The target is an acyl carrier protein from a Pseudomonadota bacterium, or possibly one domain of it. Proteins of this family carry growing acyl chains during biosynthesis.

Target sequence: MTVKPTESDLRQLIAGVVNREIGLLTPETSLQDALCIDSIDVLRLLAAAEQRYGIHIADEEMVELRCYGDLLGLLGIRTPEPVS

The starting design is a 94-residue minibinder: PSPRMIAEIAAILTELIDRLQRAAERPRISRGEVRSLARQLREHFVRLSPKIDGFFQEFLRDVEEARSQDELRLSANIAVLVLRRYLAQFLRAQ

Here is the predicted structure of the unmutated complex.
């Protein structure tokens, strides 16, 4: 059984993979630098997401992943616009 | 390592990853089989890229802590995806 990707569920998944407190995530947040994970951990996160959400992430999609916003877009997750 | 050594290790890793995938696809997944393959993969892969050792530490921990067939299969499936992709990226960078 697979789970619908939501930002709340994704944050839980990321926290489990990095095994540490995650701070504020914005679309510009670098996956490797801000989360203090290496490229192998990114691969682990993507594989976990593929298994949890029942999706396949193509190699060309992986090459373009740099920031949290890229991951949100890949998973089809929309975030609410901030109130200014 | 030399280009020849890299090619030899990569061939070994490819076969072991294929075996891990088959182990994960069994109707009854064996913790012992997954553990043995994980250890063999770790032995060879760290010779190419020491950075992967942390992944194997986590993977082996997950294998021992899995409480069900489903949890063990999930860990093995994730490992197959990660290792296959990382090996391809490593070889492309050579």

The site centres on a helical stretch of the target from Ser39 to Gln51, with Met62 and the loop residues Asp38, His56 and Ile57 nearby. The binder faces it with helices 3 and 4. All structures and binding effects here are model predictions, not experimental findings. Each variant is compared with its parent, the best design up to that point.

## Variant 1

Q: Are I78V and R85I worth making?

A: Probably not; binding is predicted to fall sharply. In the parent, Ile78 rests on the target's Ala47 and Ala48. The binder's Arg85 lies against the target's Leu43 and Met62, forms a salt bridge with Glu50 and hydrogen-bonds to the Ile57 backbone. Isoleucine can make neither polar link, which may be why no reliable complex emerges.

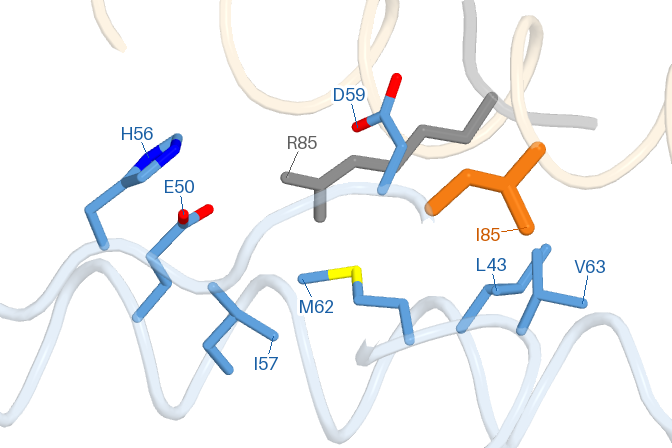
R85I near the target's Leu43, Glu50, Ile57 and Met62, with the old side chain gray, the new one orange and target residues blue. These views use one predicted model apiece and draw its polar contacts as dashes; some don't hold up in repeat predictions, and the text doesn't count them.

## Variant 2

Q: Were the binder to carry L74Q and R85V, how would it fare?

A: Likely far worse than the parent. The binder's Leu74, which touches the target's Gln51, turns polar, while valine lacks arginine's reach and charge. The model cannot place this binder with confidence, and either replacement could contribute.

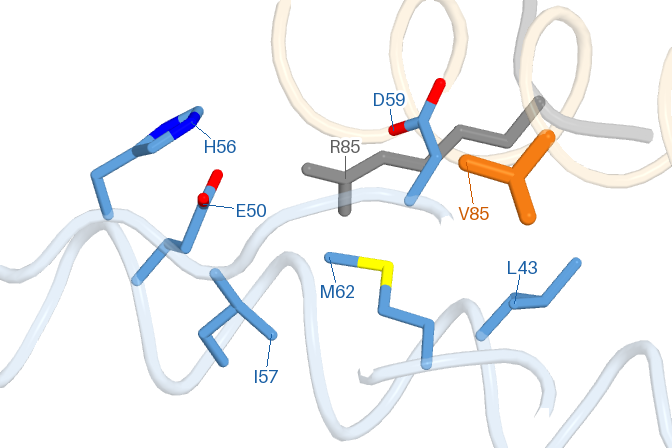
R85V beside the target's Leu43, Glu50, Ile57 and Met62.

## Variant 3

Q: Are I78F and Q89R bad news for binding?

A: Yes, predicted binding suffers badly, and the docking becomes uncertain. The parent's Gln89 only grazes the target's Leu43, whereas Ile78 sits directly on Ala47 and Ala48. A phenyl ring may be too bulky there, though the added arginine cannot be ruled out.

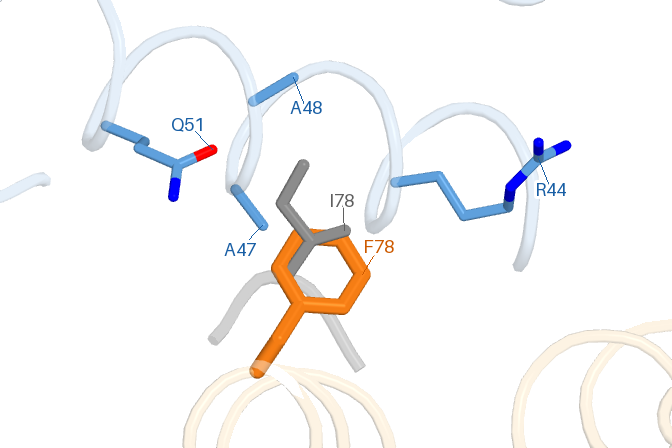
I78F with the target's Arg44, Ala47, Ala48 and Gln51.

## Variant 4

Q: Is it worth trying F55H with I78V?

A: Probably, yes. A gain in binding is predicted. On helix 3, Phe55 lay against the target's Ile40 and Arg44. His55 keeps the Ile40 contact and hydrogen-bonds to Asp38 and Asp41, plausibly because its ring offers the donors that phenylalanine lacks. Val78 touches only the target's Ala47, and the binder's Glu58 comes close to the like-charged Asp41. Both replacements carry forward in the new parent.

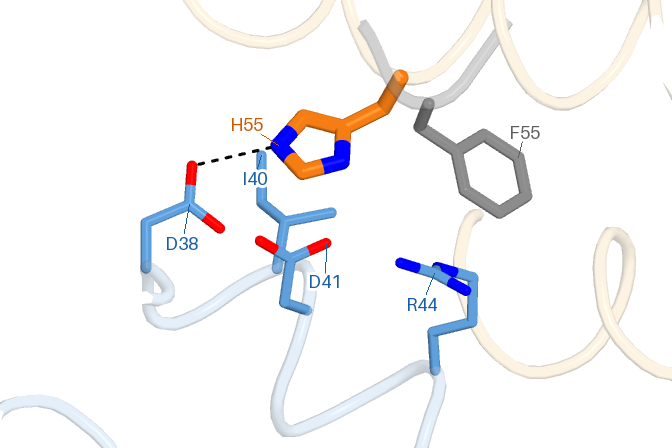
F55H among the target's Asp38, Ile40, Asp41 and Arg44.

## Variant 5

Q: How would a binder with V78I and V82E compare with the parent?

A: It would likely do far worse. Ile78 extends its contacts from the target's Ala47 to Ala48 and Gln51, which the binder's Asn77 also meets. Glu82 lies against the target's Leu43 and Arg44, as valine did, but forms no salt bridge. Burying an unpaired charge is a plausible cost.

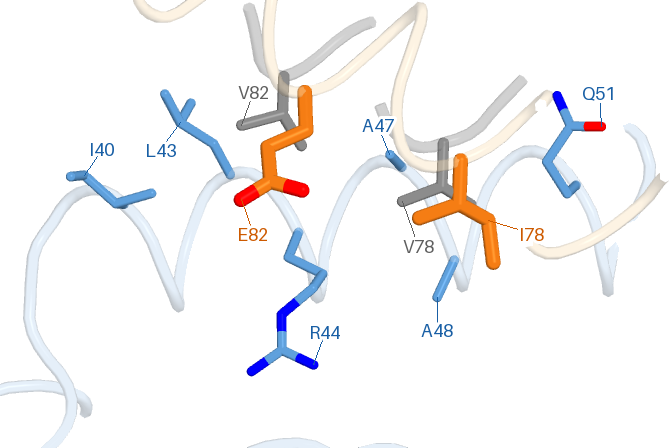
V82E and V78I facing the target's Leu43, Arg44, Ala47, Ala48 and Gln51.

## Variant 6

Q: Do N77L and L81K spell trouble for binding?

A: Yes, a large loss is predicted. Asn77 brushed the target's Gln51, and Leu77 makes no lasting contact. Lys81 keeps leucine's contact with the target's Ala47 and adds a salt bridge to Glu50, but the binder's His55 loses its hydrogen bond to Asp41. A new ion pair does not guarantee a better interface.

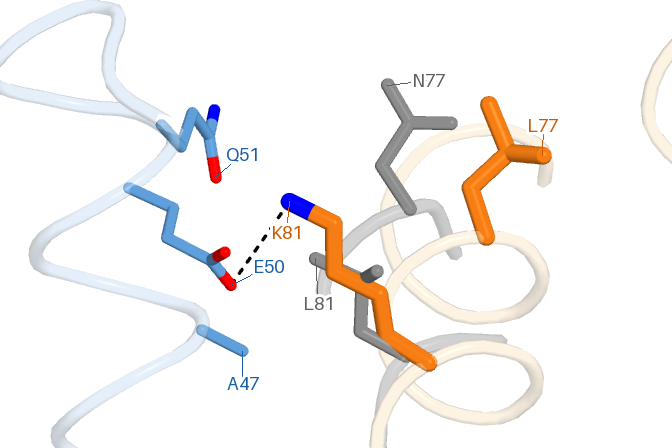
L81K and N77L near the target's Ala47, Glu50 and Gln51.

## Variant 7

Q: Would R85Y and Y86F be worthwhile?

A: Probably not; expected binding drops steeply, with no dependable binding geometry. Tyrosine at 85 cannot reproduce the salt bridge to the target's Glu50. The binder's Tyr86, which covers the target's Ile40 and Leu43, loses only its hydroxyl, so the missing arginine seems the likelier cause.

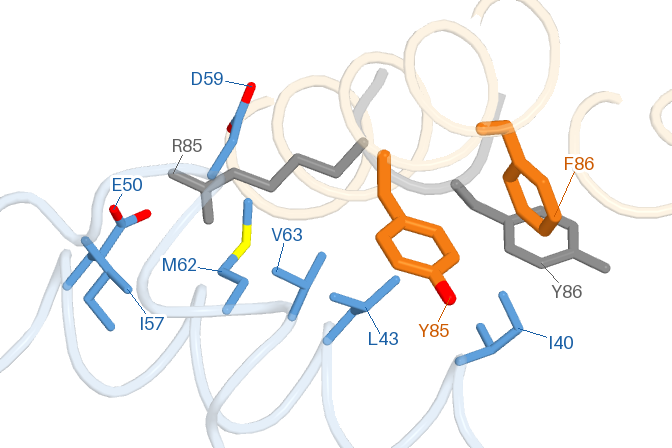
R85Y and Y86F with the target's Ile40, Leu43, Glu50 and Met62.

## Variant 8

Q: With R85A and Y86N, where would the binder stand?

A: Likely far below the parent, and the model finds no convincing complex. Two large side chains shrink together, presumably leaving the target's Ile40, Leu43 and Met62 less covered and Glu50 without its partner.

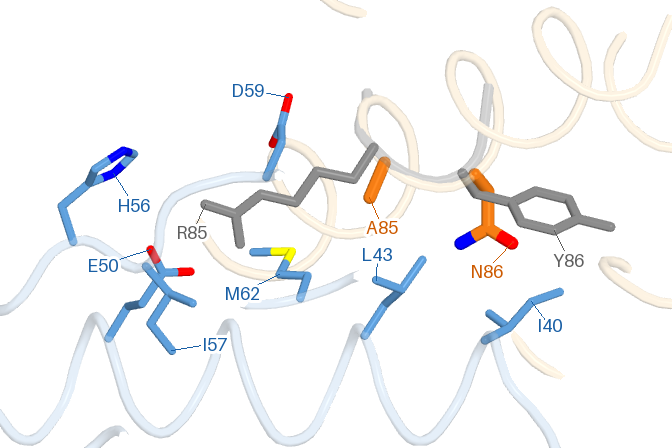
R85A and Y86N, laid onto the parent's pose, near the target's Ile40, Leu43, Glu50 and Met62.

## Variant 9

Q: Is the pairing of L74F and R85L bad for binding?

A: Yes, predicted binding is much weaker. Phe74 spreads from the target's Gln51 to Ala48 and Arg52, while the binder's Asn77 and Gln89 meet Gln51 and Val63, respectively. Leu85 touches the target's Leu43, Asp59 and Met62, but the links to Glu50 and the Ile57 backbone are gone. Extra packing apparently cannot make up for them.

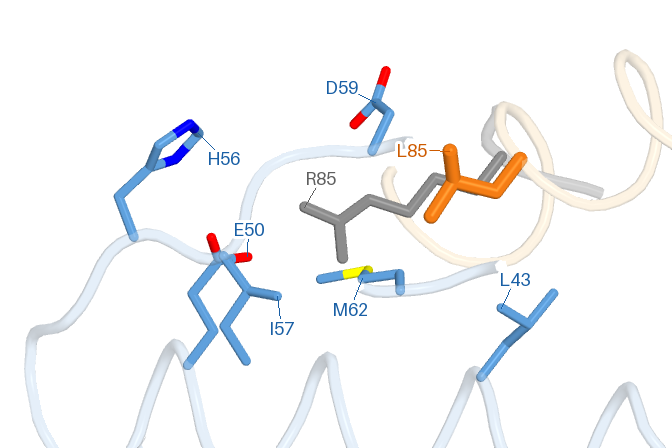
R85L beside the target's Leu43, Glu50, Ile57, Asp59 and Met62.

## Variant 10

Q: Is there anything to gain from V82Q and R85E?

A: Probably not; a large fall in binding is predicted, and no trustworthy pose results. Glutamine puts a polar group where valine met the target's Leu43 and Arg44. Glutamate reverses the charge at 85, and would be expected to repel the target's Glu50.

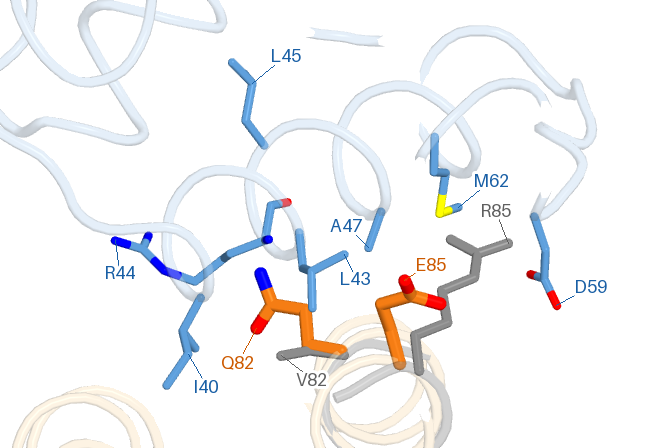
R85E and V82Q, laid onto the parent's pose, near the target's Leu43, Arg44, Asp59 and Met62.

## Variant 11

Q: Were the binder to carry V78N and L81F, how would it do?

A: Likely worse than the parent. Asn78 still touches the target's Ala47, and Phe81 reaches beyond Ala47 to Leu46, Glu50 and Met62. The binder's Arg85 leaves Glu50 and the Ile57 backbone to pair with Asp59, suggesting that the ring crowds it out. Relief of the like-charge approach between the binder's Glu58 and the target's Asp41 does not rescue the variant.

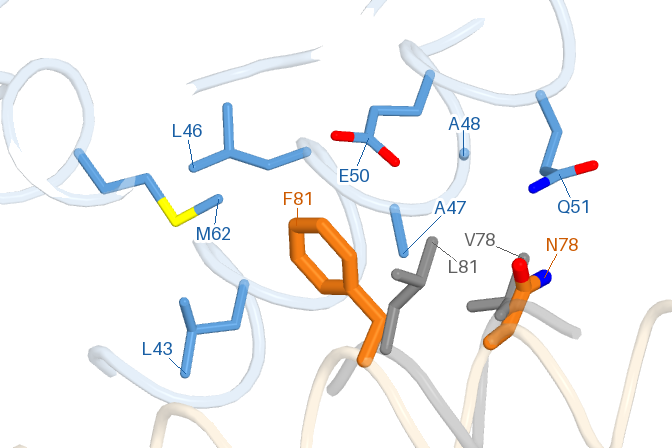
L81F and V78N against the target's Leu46, Ala47, Glu50 and Met62.

## Variant 12

Q: Are K51Q and H55E bad news at this interface?

A: Yes, binding is predicted to suffer greatly. The parent's Lys51 leans on the target's Ile40, which glutamine hardly reaches. Glu55 keeps the Ile40 contact and gains a salt bridge to the target's Arg44, but gives up histidine's hydrogen bonds and sits near the negative Asp41. Although the binder's Glu58 moves away from Asp41, this acidic corner seems to prefer a donor at 55.

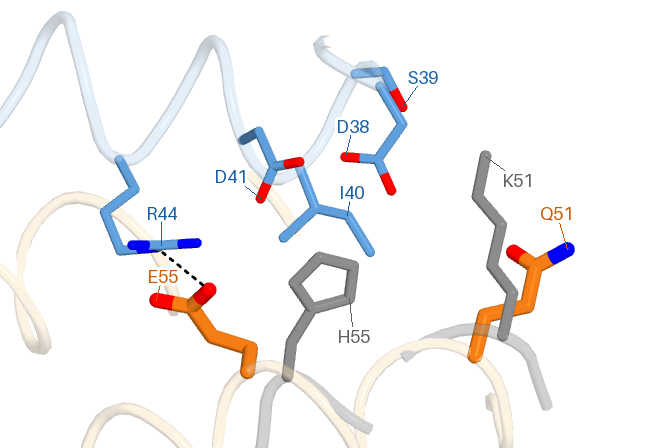
H55E and K51Q near the target's Asp38, Ile40, Asp41 and Arg44.

## Variant 13

Q: Are K51A and L74K worth a try?

A: Probably not; predicted binding falls a long way. Ala51 loses hold of the target's Ile40, and Lys74 only skims the target's Gln51. The binder's His55 also loses its bond to Asp41, and Val78 its contact with Ala47. Weakening both edges may loosen the whole interface.

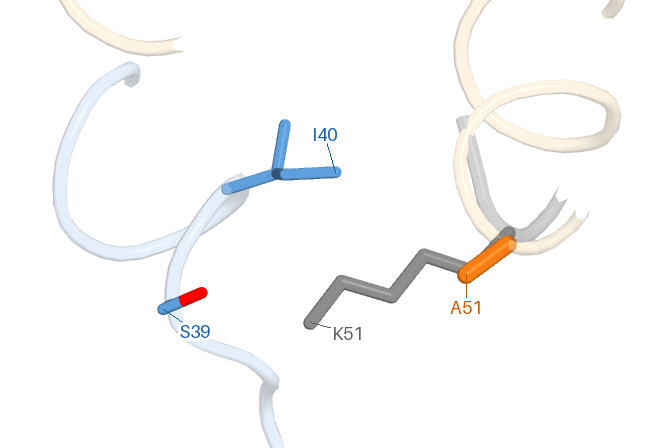
K51A beside the target's Ser39 and Ile40.

## Variant 14

Q: How would V82A with R85E fare against the target?

A: Likely far worse than the parent, with no settled pose. Alanine offers less surface to the target's Leu43 and Arg44, and glutamate again replaces the positive partner of Glu50. Variant 10 shares this charge reversal, making it the common suspect.

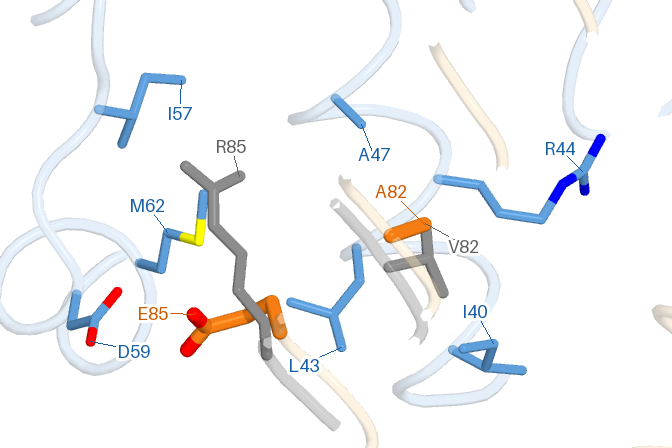
R85E and V82A with the target's Leu43, Arg44, Ile57 and Met62.

## Variant 15

Q: Do I52S and R85L hurt binding?

A: Yes, severely, according to the prediction. Serine removes most of the nonpolar side chain that the binder's Ile52 set against the target's Ile40, and leucine lacks arginine's polar tip. Leu85 still allowed a pose in variant 9, but none is reliable here, so the loss at 52 may add to the damage.

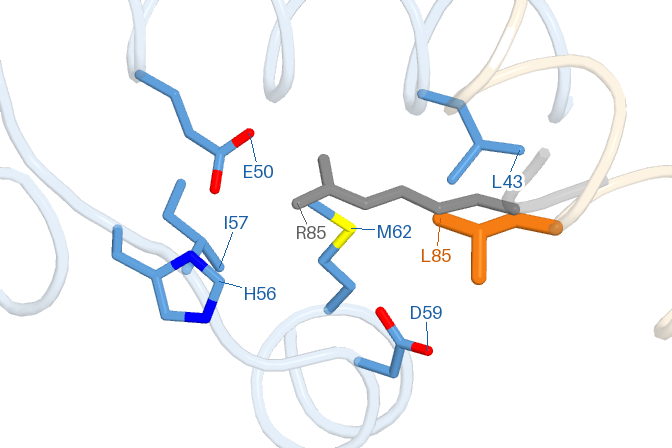
R85L near the target's Leu43, Glu50, Ile57 and Met62.

## Variant 16

Q: Would E15D and H55F pay off?

A: Probably not; much weaker binding is predicted. Position 15, on helix 1, has no steady target contact with either side chain. Phe55 returns to the target's Ile40 and Arg44, forfeiting the hydrogen bonds to Asp38 and Asp41, while the binder's Glu58 draws away from Asp41. This supports a role for histidine in variant 4, though an indirect effect of E15D remains possible.

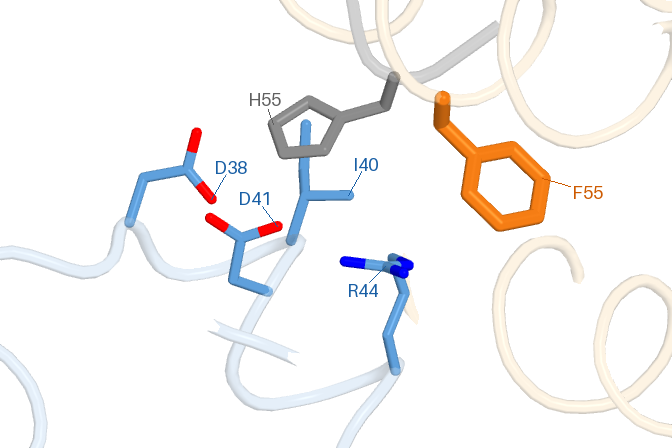
H55F among the target's Asp38, Ile40, Asp41 and Arg44.

## Variant 17

Q: Were the binder to carry E58H and V78I, how would it compare?

A: Likely better than the parent. Glu58 formed a salt bridge with the target's Arg44 but sat close to Asp41. His58 rests on Arg44 without that repulsion, and Ile78 covers the target's Ala48 as well as Ala47. Either could help, and both carry forward in the new parent. V78I also appears in variant 5, which points to V82E as the likelier problem there.

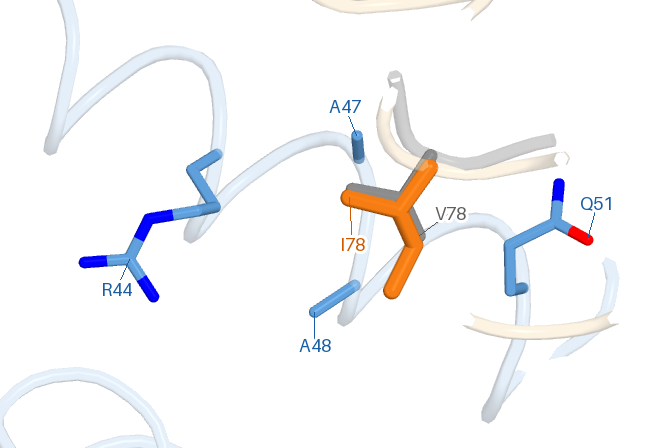
V78I facing the target's Arg44, Ala47, Ala48 and Gln51.

## Variant 18

Q: Are L81N and V82L bad news for binding?

A: Yes, predicted binding suffers heavily. Leu81 sat firmly on the target's Ala47, whereas Asn81 only brushes Ala47, Glu50 and Gln51. Leu82 keeps valine's contacts with the target's Leu43 and Arg44. The binder's Asn77 and Ile78 now meet Gln51, and His55 loses its bond to Asp38. Thinner packing at 81 or extra bulk at 82 may shift the binder.

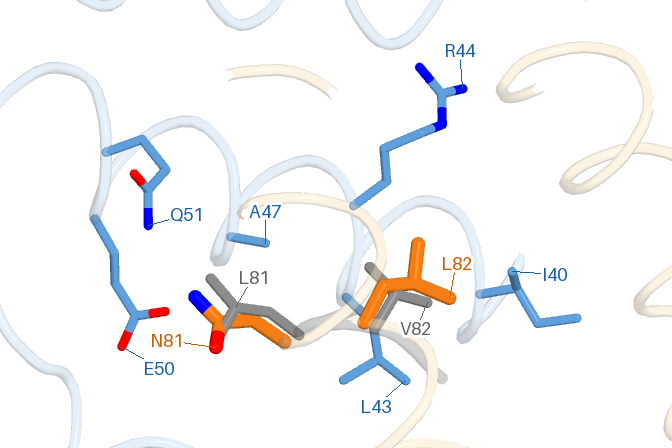
V82L and L81N near the target's Leu43, Arg44, Ala47, Glu50 and Gln51.

## What the target wants

The best design overall is variant 17: PSPRMIAEIAAILTELIDRLQRAAERPRISRGEVRSLARQLREHFVRLSPKIDGHFQHFLRDVEEARSQDELRLSANIAVLVLRRYLAQFLRAQ

It has a confidently modelled interface and is predicted to bind better than the starting design. With position 78 back to isoleucine, its only net replacements are F55H and E58H.

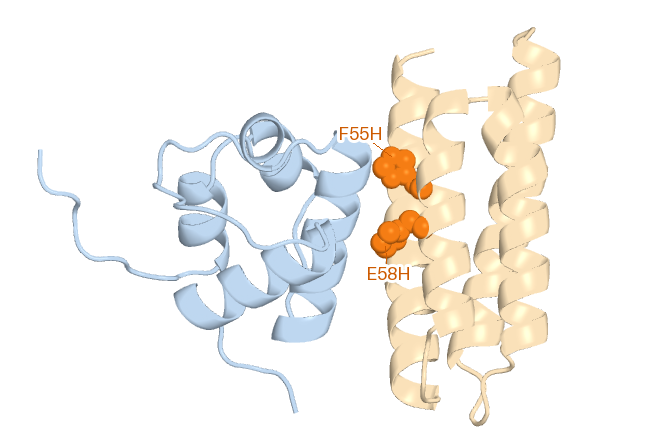
The final complex, with the target pale blue, the binder pale orange and side chains that differ from the start as orange spheres.

Since the replacements all come in pairs, preferences at single positions are inferences. The predictions most consistently favor arginine at binder position 85, where it packs on the target's Leu43 and Met62 while bonding to Glu50 and the Ile57 backbone. Every variant lacking it is predicted to bind far worse.

On helix 3, they favor histidine at 55 to hydrogen-bond with the target's Asp38 and Asp41, and histidine at 58 against Arg44. The binder's Lys51, Ile52 and Tyr86 help enclose the target's Ile40. Along helix 4, they favor modest aliphatic side chains: Leu74 at the target's Gln51, isoleucine or valine at 78 and leucine at 81 over its alanine patch, and Val82 against Leu43 and Arg44.

The predictions argue against acids near the target's Asp41 or Glu50, polar or charged groups at the binder's aliphatic positions, and aromatic bulk at 78 or 81. New packing or a new salt bridge is not favored when it costs the polar links made by the binder's His55 and Arg85.